Student: How does an antibody grip helices crowded with lysine and glutamate, where nonpolar surface is scarce? That is the problem at this site on tubulin-specific chaperone A.

Target: MDPAALKQVKIQTSVVKRIMKEHACYTKEVEKELQKIEKMKSEARNEDDEYAIKKAEQVLQETRLMISDTARRCVRATEELRKLIKDCSLEECQELTEAKAQVEAASAALSS

Starting antibody Fv: VH: EVQLVESGGGLVQPGGSLRLSCAASGYTFSDYWIHWVRQAPGKGLEWIGGIDPEYGVTIFSPKFKGRFTISADTSKNTAYLQMNSLRAEDTAVYYCARHKVGIGFDYWGQGTLVTVSS VL: DIQMTQSPSSLSASVGDRVTITCRASSSIGLLYLHWYQQKPGKAPKLLIYSAVLLQSGVPSRFSGSRSGTDFTLTISSLQPEDFATYYCQQSSNGITFGQGTKVEIK

In silico complex, binder last:
């Protein structure tokens, strides 16, 4: 096993995992932000309340952009990992098995 | 009940080394970054670096890269700041804080004092 | 590489005054990545405003945050005696950078 190639596979697998974690966090945050905005709208009584809703909607819009951004970054990172796996003439090992599993997990998550 | 507690501060001579600990409780440790921030007497807040405990990934302020390292032990819910080649200008209160994107540093420890003096 | 220039470095105001503190980012950052902290002497910083405009739980409504371009503003609508503190902005978009702080003194 080439130690440099193994290190690259491990590093890139972690990069994909981290970006997927960020994507999931933003996705969950959008759901929380929508619930907060719905409650704020149901309780709004004056112009100050309407202004607070507008601020919360601006944050929501930026959170949605981060979902798109992290998805695009994840596609690129996964393509890099596929390339490392393909170019690697390594015997099967835990790191290679984990990398292949991560490529499948990332591809499945982004298809939905 | 979220709690962060720093320990390991004290007096150290120039050129010495010191390891600080940040013990976390009341939440899922691997869900948040842990950052180290210091504050010299009478000065502002200075970010040192942070770690994502789930993956062991670190980021550093360029100023501290090379002299300081950050690690975490998820079995103990503890992050560490290893400081080497200490100088008088490293005298400060050292804080740890947790961080998740979009939320900021919502919980801080109370800090531990490091004094670098001969 | 994002620098945060905070102004003023200190101010003195009377109870009831409207206080404004500004933090200018060296490049565009999103709302999600700007936060404000209050620090009283001998204490750890406390989060006040997150995502530039959202009030942290337990923070009085006299505190508010806004953004105009690369300028972020913390406003205290009616200063109270307990608001004597130093305030810091912080970006978390590319690494972490704190502003240099603004000390608010009550006359």
């Amino acid at each position: 096993m080439d130690p440099a190639a193994l290190k690259q596979v491990k590093i890139q697998t972690s990069v994909v995992k981290r970006i997927m974690k960020e994507h999931a966090c933003y996705t969950k945050e959008v759901e929380k932000e929508l619930q907060k905005i719905e409650k704020m709208k149901s309780e709004a009584r004056n112009e100050d309340d309407e202004y607070a809703i507008k601020k919360a909607e601006q944050v929501l819009q930026e959170t949605r952009l981060m979902i798109s951004d992290t998805a695009r970054r994840c596609v690129r990172a996964t393509e890099e990992l596929r390339k490392l796996i393909k170019d690697c003439s390594l015997e099967e090992c835990q790191e290679l098995t984990e990398a292949k599993a991560q490529v499948e997990a990332a591809s499945a998550a982004l298809s939905s | 009940e979220v709690q962060l507690v720093e320990s390991g501060g004290g007096l150290v001579q120039p050129g010495g080394s010191l390891r600080l600990s940040c013990a976390a409780s009341g939440y899922t440790f691997s869900d948040y970054w842990i950052h180290w921030v210091r504050q010299a007497p009478g000065k502002g807040l200075e970010w040192i670096g942070g770690i994502d405990p789930e993956y062991g990934v670190t980021i550093f302020s360029p100023k501290f890269k090379g002299r300081f390292t950050i690690s975490a032990d998820t079995s103990k819910n503890t992050a560490y700041l290893q400081m080497n080649s200490l100088r008088a200008e490293d005298t400060a209160v050292y804080y740890c804080a947790r961080h998740k994107v979009g939320i900021g540093f919502d919980y801080w420890g109370q800090g531990t004092l490091v004094t670098v003096s001969s | 590489d994002i620098q945060m220039t905070q102004s003023p470095s200190s101010l003195s105001a009377s109870v009831g005054d409207r206080v404004t503190i500004t933090c200018r980012a060296s490049s565009s950052i999103g709302l999600l990545y700007l936060h404000w902290y209050q620090q009283k002497p001998g204490k750890a910083p406390k989060l006040l405003i997150y995502s530039a405009v959202l009030l942290q739980s337990g923070v009085p409504s006299r505190f508010s945050g806004s953004r105009s371009g690369t300028d972020f503003t913390l406003t205290i609508s009616s200063l109270q005696p307990e608001d004597f503190a130093t305030y810091y902005c912080q970006q978390s978009s590319n690494g972490i950078t704190f502003g240099q702080g603004t000390k608010v003194e009550i006359k």

Tutor: Charged side chains offer both tips to pair with and hydrocarbon stems to lean against. All structures and outcomes here are computed, and only experiments could confirm them. Numbering is sequential along each chain; residues marked heavy or light are the antibody's, and the rest are the target's.

Student: The first step is light L31I/V53I. Light Leu31 lies against Gln58, Val59 and Glu62, with a backbone hydrogen bond to Glu62, while light Val53 meets Lys55.

Tutor: It ranks far lower than the start, with no reliable pose. Both edits stay nonpolar, so shape may matter at one position or both.

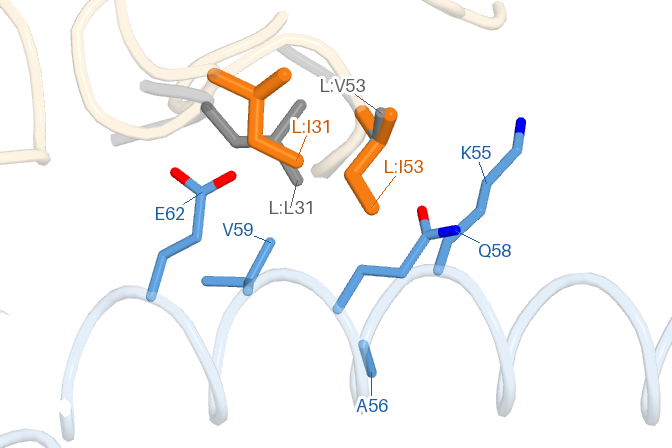
Light L31I/V53I overlaid on the earlier pose near Lys55, Val59 and Glu62, with old side chains gray, new ones orange and target residues blue. The close-ups each come from a single predicted structure, whose polar contacts are dashed; the text counts only contacts that most of the models share.

Student: What about light L31N/Y50D? Besides that leucine, it replaces light Tyr50, a framework residue grazing Lys36.

Tutor: Binding is less likely, by the model, and the placement is uncertain. Polar asparagine may cover Val59 poorly, though the aspartate could also be responsible.

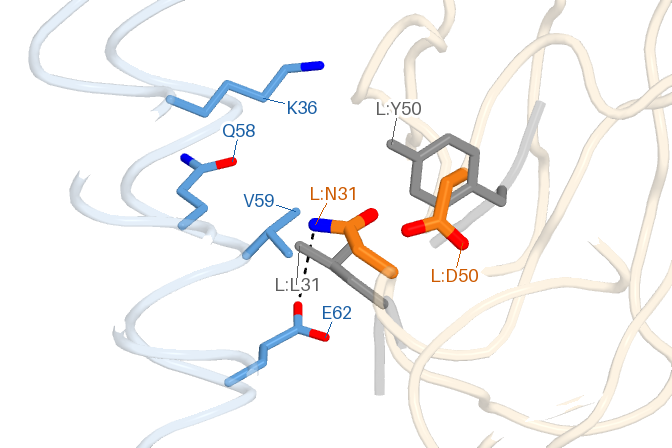
Light L31N/Y50D near Lys36, Gln58, Val59 and Glu62.

Student: Light L31A/L54R changes the same leucine and light Leu54, which rests on Ala56 and Val59.

Tutor: This ranks far lower and finds no dependable pose. Alanine offers less surface, and arginine brings charge to a nonpolar patch; either might hurt.

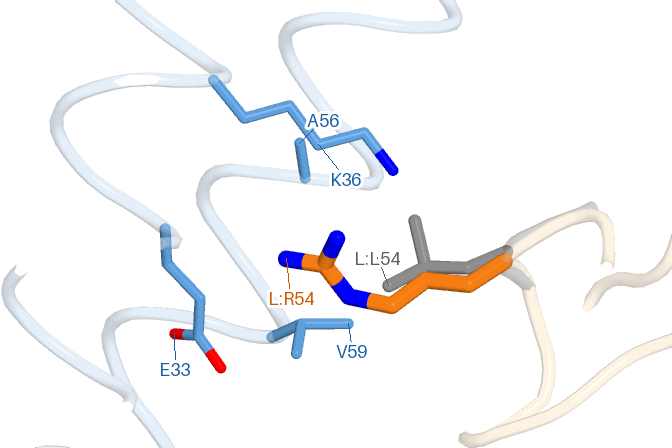
Light L54R overlaid on the earlier pose near Glu33, Lys36, Ala56 and Val59.

Student: And light G30H/V53S? Light Gly30 brushes Glu62, and light Val53 touches Lys55.

Tutor: The model makes binding far less likely and leaves the pose unresolved. Perhaps serine cannot replace valine against the lysine's stem, but histidine's role is unknown.

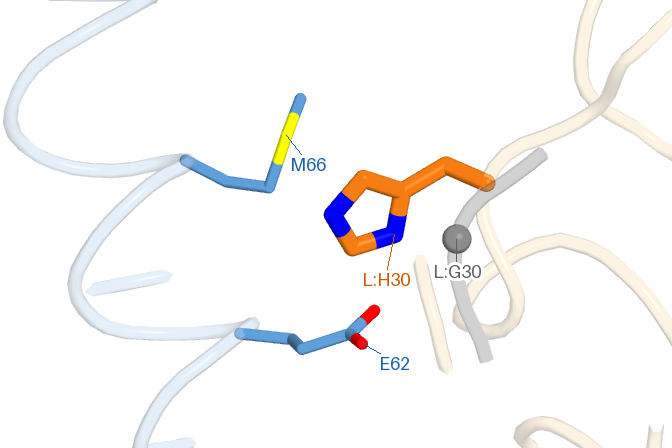
Light G30H near Glu62 and Met66.

Student: Heavy Y55W/light L54D replaces the tyrosine lying on Lys17 and Lys21, and the leucine over Ala56 and Val59.

Tutor: It ranks far lower, without a trustworthy structure. Burying aspartate against nonpolar residues is plausibly costly, and tryptophan may be too bulky.

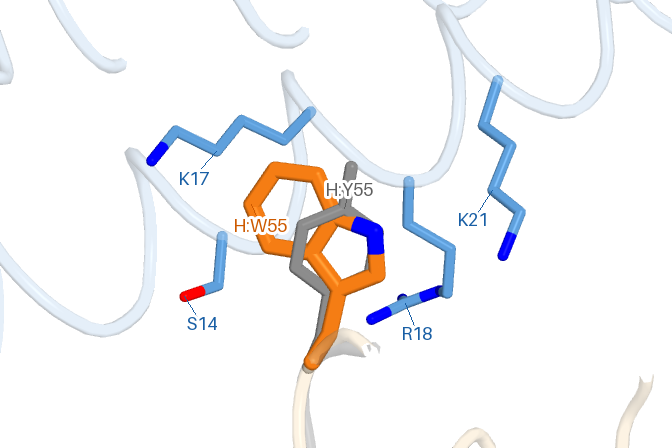
Heavy Y55W overlaid on the earlier pose near Lys17, Arg18 and Lys21.

Student: Heavy V57K/light L54D repeats that aspartate and changes the valine touching Arg18.

Tutor: Again the design ranks far lower and has no settled pose. The shared aspartate is suspect, although lysine might also repel Arg18.

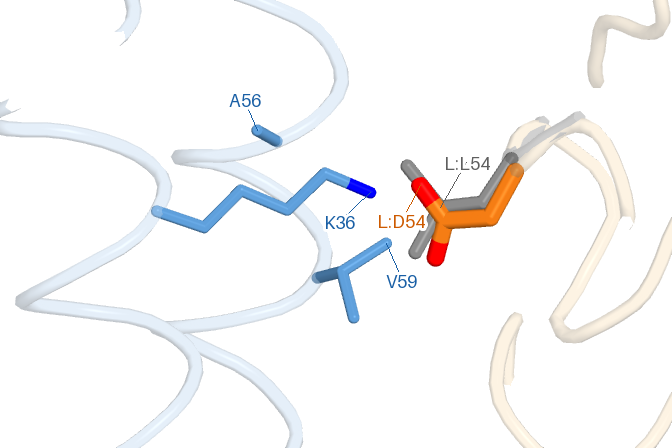
Light L54D overlaid on the earlier pose near Lys36, Ala56 and Val59.

Student: What if the tyrosine on Lys17 and Lys21 and the leucine on Ala56 and Val59 both become valine, heavy Y55V/light L54V?

Tutor: Predicted binding becomes far less likely, so the start remains the current lead. No clear pose emerges; the shorter side chains may not reach their partners.

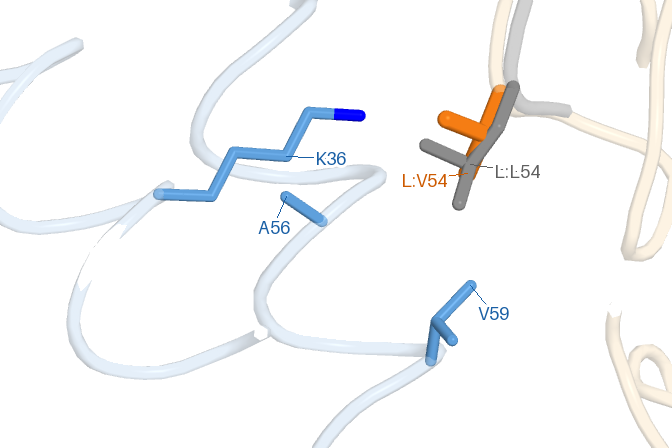
Light L54V near Lys36, Ala56 and Val59.

Student: Heavy K100Q/I103P alters two CDR-H3 residues with no consistent target contact.

Tutor: It ranks far higher and becomes the current lead. Heavy Gln100 meets Cys25, and heavy Pro103 rests on Glu29. Lys36 also gains contact with light Leu54 and a backbone hydrogen bond with light Leu55. Proline may stiffen the loop, and shedding a charge may ease its approach, but their contributions cannot be separated.

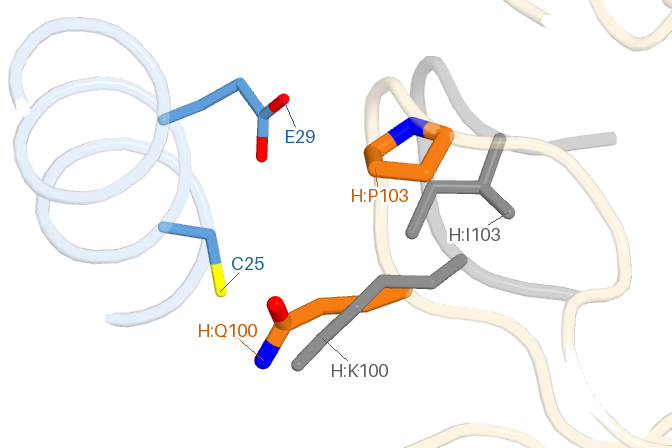
Heavy K100Q/I103P near Cys25 and Glu29.

Student: On that background comes heavy D52W/Y55F. Heavy Asp52 forms a salt bridge with Lys21, and heavy Tyr55 now touches Lys17 and Arg18.

Tutor: The pair ranks higher and joins the current lead. Heavy Trp52 spreads over Arg18, Lys21 and Glu22, and heavy Phe55 over Lys17, Arg18 and Lys21. Lys21 gains a salt bridge with heavy Asp31, and Glu62 a backbone hydrogen bond with light Leu32, while heavy Ser30, Val57 and Gln100 lose contacts. The rings probably suit those long stems, with Lys21's charge still paired.

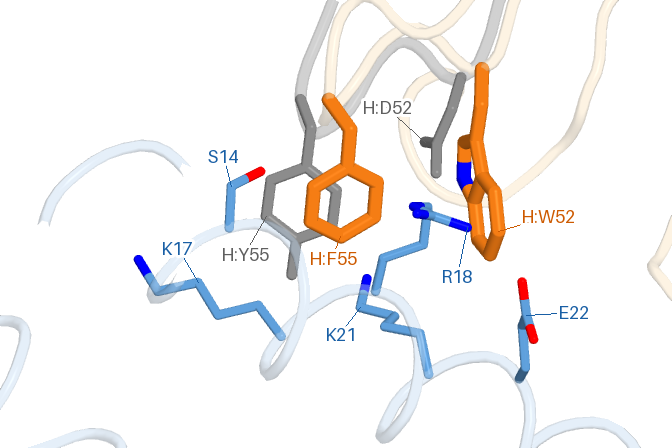
Heavy D52W/Y55F near Lys17, Arg18, Lys21 and Glu22.

Student: How about heavy V57E/light L31R? The valine now only skims Arg18; the leucine still sits on Gln58, Val59 and Glu62.

Tutor: That is far less likely to bind, by the model, and has no convincing pose. Possible charge pairs with Arg18 and Glu62 may not repay losing the leucine's fit.

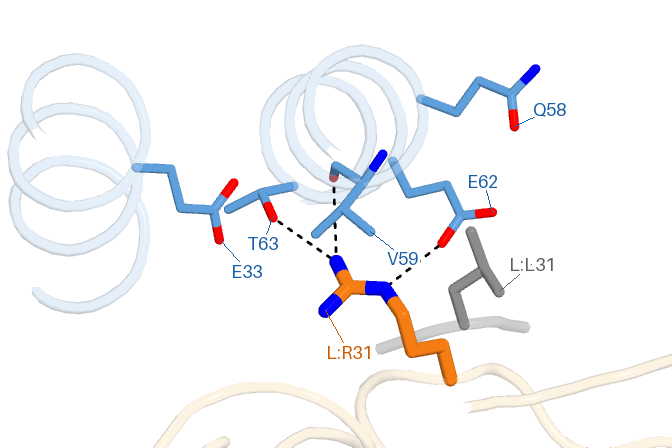
Light L31R near Gln58, Val59 and Glu62.

Student: Heavy W52K/light Y50K replaces the tryptophan covering Arg18, Lys21 and Glu22, and the tyrosine grazing Glu29 and Lys36.

Tutor: It ranks far lower. The antibody sits differently, with salt bridges from heavy Lys52 to Glu29 and light Lys50 to Glu62. These apparently cannot compensate for the previous arrangement.

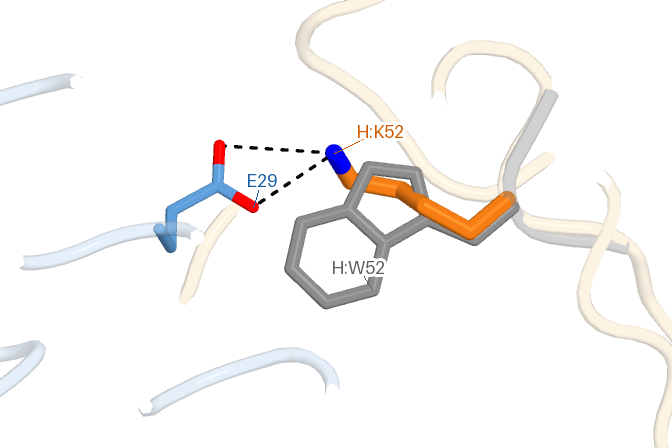
Heavy W52K near Glu29, with the old binder overlaid on the new pose.

Student: Heavy F55Y/light Y50L restores a hydroxyl to the ring on Lys17, Arg18 and Lys21, and changes that same framework tyrosine.

Tutor: The result ranks far lower. Heavy Tyr55 keeps only Lys17, and light Leu50 has no stable partner. Heavy Val57 regains Arg18, but light Leu31, Leu32 and Leu55 lose their contacts with Val59, Thr63 and Lys36, respectively. Either edit could be shifting the fit.

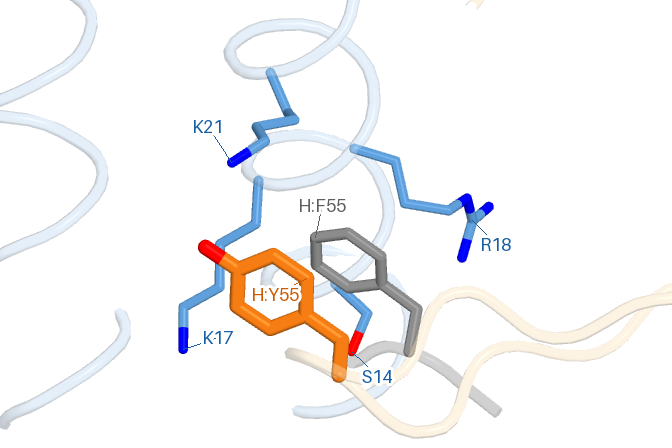
Heavy F55Y near Ser14, Lys17, Arg18 and Lys21.

Student: And heavy D31E/W52L? The aspartate pairs with Lys21, which the tryptophan covers along with Arg18 and Glu22.

Tutor: By the model, it is less likely to bind. Heavy Glu31 makes a backbone hydrogen bond to Lys21 in place of the salt bridge, and heavy Leu52 makes no lasting contact. Gains elsewhere, at Arg18, Cys25 and Tyr26, seem insufficient to offset this.

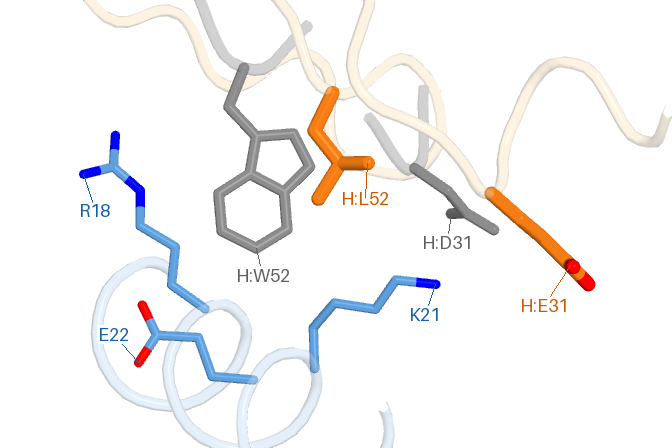
Heavy D31E/W52L near Arg18, Lys21 and Glu22.

Student: Light L31P/Y50E revisits the leucine hydrogen-bonded to Glu62 and the tyrosine beside Glu29 and Lys36.

Tutor: It ranks far lower, with its placement undetermined. Proline has no backbone NH to donate, and glutamate might repel Glu29.

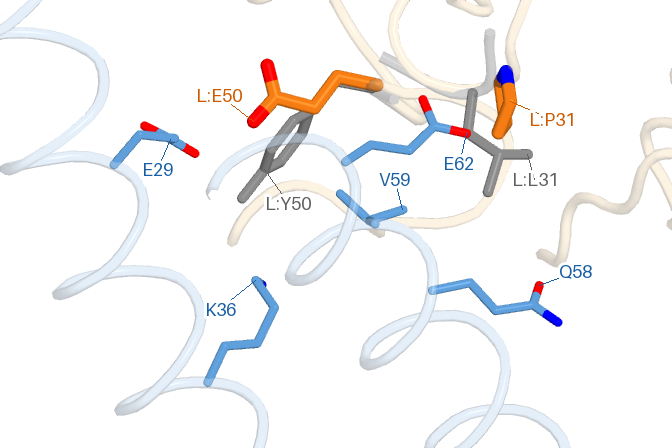
Light L31P/Y50E overlaid on the earlier pose near Glu29, Lys36, Val59 and Glu62.

Student: In light G30D/Y33F, the old residues just brush Glu62 and Met66, respectively.

Tutor: Binding is predicted to be far less likely, and no firm pose appears. Aspartate may repel Glu62, while phenylalanine lacks the hydroxyl that could bond to Tyr26.

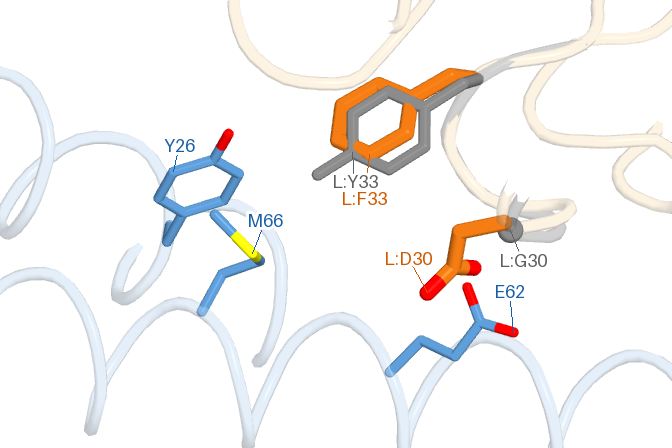
Light G30D/Y33F overlaid on the earlier pose near Tyr26, Glu62 and Met66.

Student: What of heavy P103R/light L32Y? The proline rests on Glu29, and the leucine on Glu62 and Thr63.

Tutor: This ranks far lower, with no reliable contacts to explain why. A looser loop or a crowding ring are possibilities.

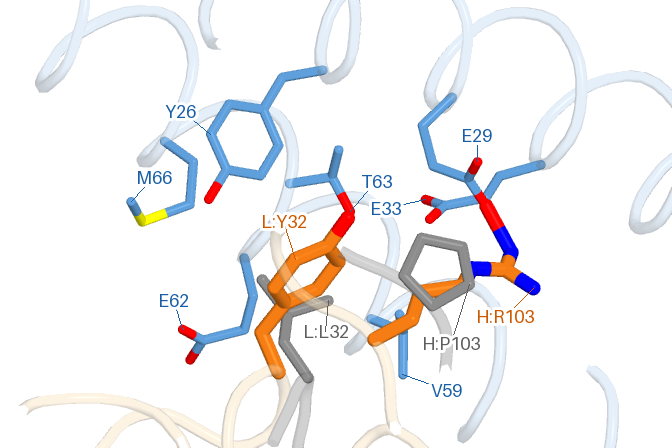
Heavy P103R/light L32Y near Tyr26, Glu29, Glu62 and Thr63.

Student: Light G30L/L54F changes the glycine skimming Glu62 and the leucine now touching Lys36, Ala56 and Val59.

Tutor: It ranks higher and becomes the current lead. Light Leu30 leans on Glu62, while light Phe54 keeps the leucine's partners and adds Glu33, Ile37 and Met40. Light Tyr33 bonds to Tyr26 and light Val53 reaches Ala56, though light Leu32, Ser51 and Gly65 lose contacts. The ring plausibly fills a nonpolar patch between helices, but either edit may contribute.

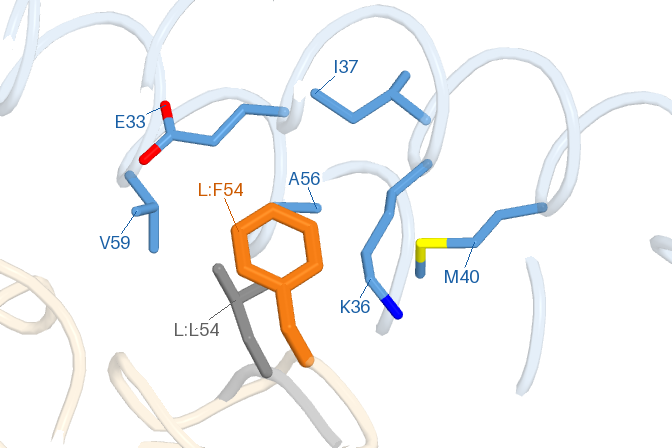
Light L54F near Glu33, Lys36, Ile37, Met40, Ala56 and Val59.

Student: Which design is best overall?

Tutor: That one, carrying heavy D52W/Y55F/K100Q/I103P and light G30L/L54F. It ranks far higher than the start, with a confidently predicted interface.

Final design: VH: EVQLVESGGGLVQPGGSLRLSCAASGYTFSDYWIHWVRQAPGKGLEWIGGIWPEFGVTIFSPKFKGRFTISADTSKNTAYLQMNSLRAEDTAVYYCARHQVGPGFDYWGQGTLVTVSS VL: DIQMTQSPSSLSASVGDRVTITCRASSSILLLYLHWYQQKPGKAPKLLIYSAVFLQSGVPSRFSGSRSGTDFTLTISSLQPEDFATYYCQQSSNGITFGQGTKVEIK

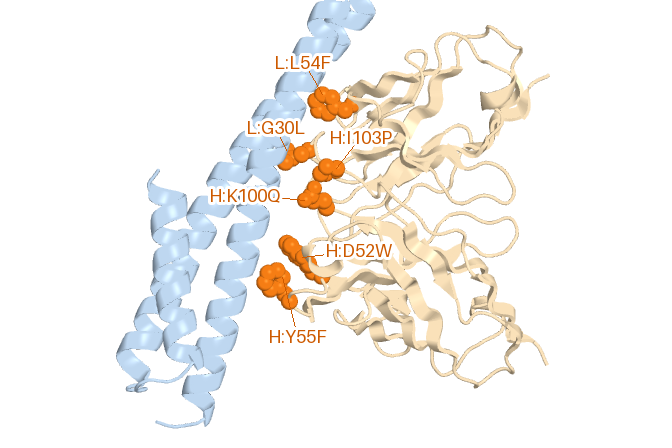
The final complex, with the target pale blue, the binder pale orange and side chains differing from the start as orange spheres.

Student: So what does this target want?

Tutor: The predictions favor aromatic rings, heavy Trp52 and Phe55, across the stems of Lys17, Arg18, Lys21 and Glu22, with acidic heavy Asp31 and Glu54 pairing with Lys21. Centrally, they favor uncharged heavy Gln100, Val101 and Pro103 against Cys25, Tyr26 and Glu29, with light Tyr33 hydrogen-bonding to Tyr26. Leucines at light 30 to 32 suit the surface around Glu62, and light Phe54 suits the patch of Ile37, Met40, Ala56 and Val59.

Since the edits come in pairs, lessons about single positions are tentative. Still, the predictions argue against replacing light Leu31 or Tyr50, shrinking the nonpolar contact residues, or swapping them for charges merely because an opposite charge lies nearby.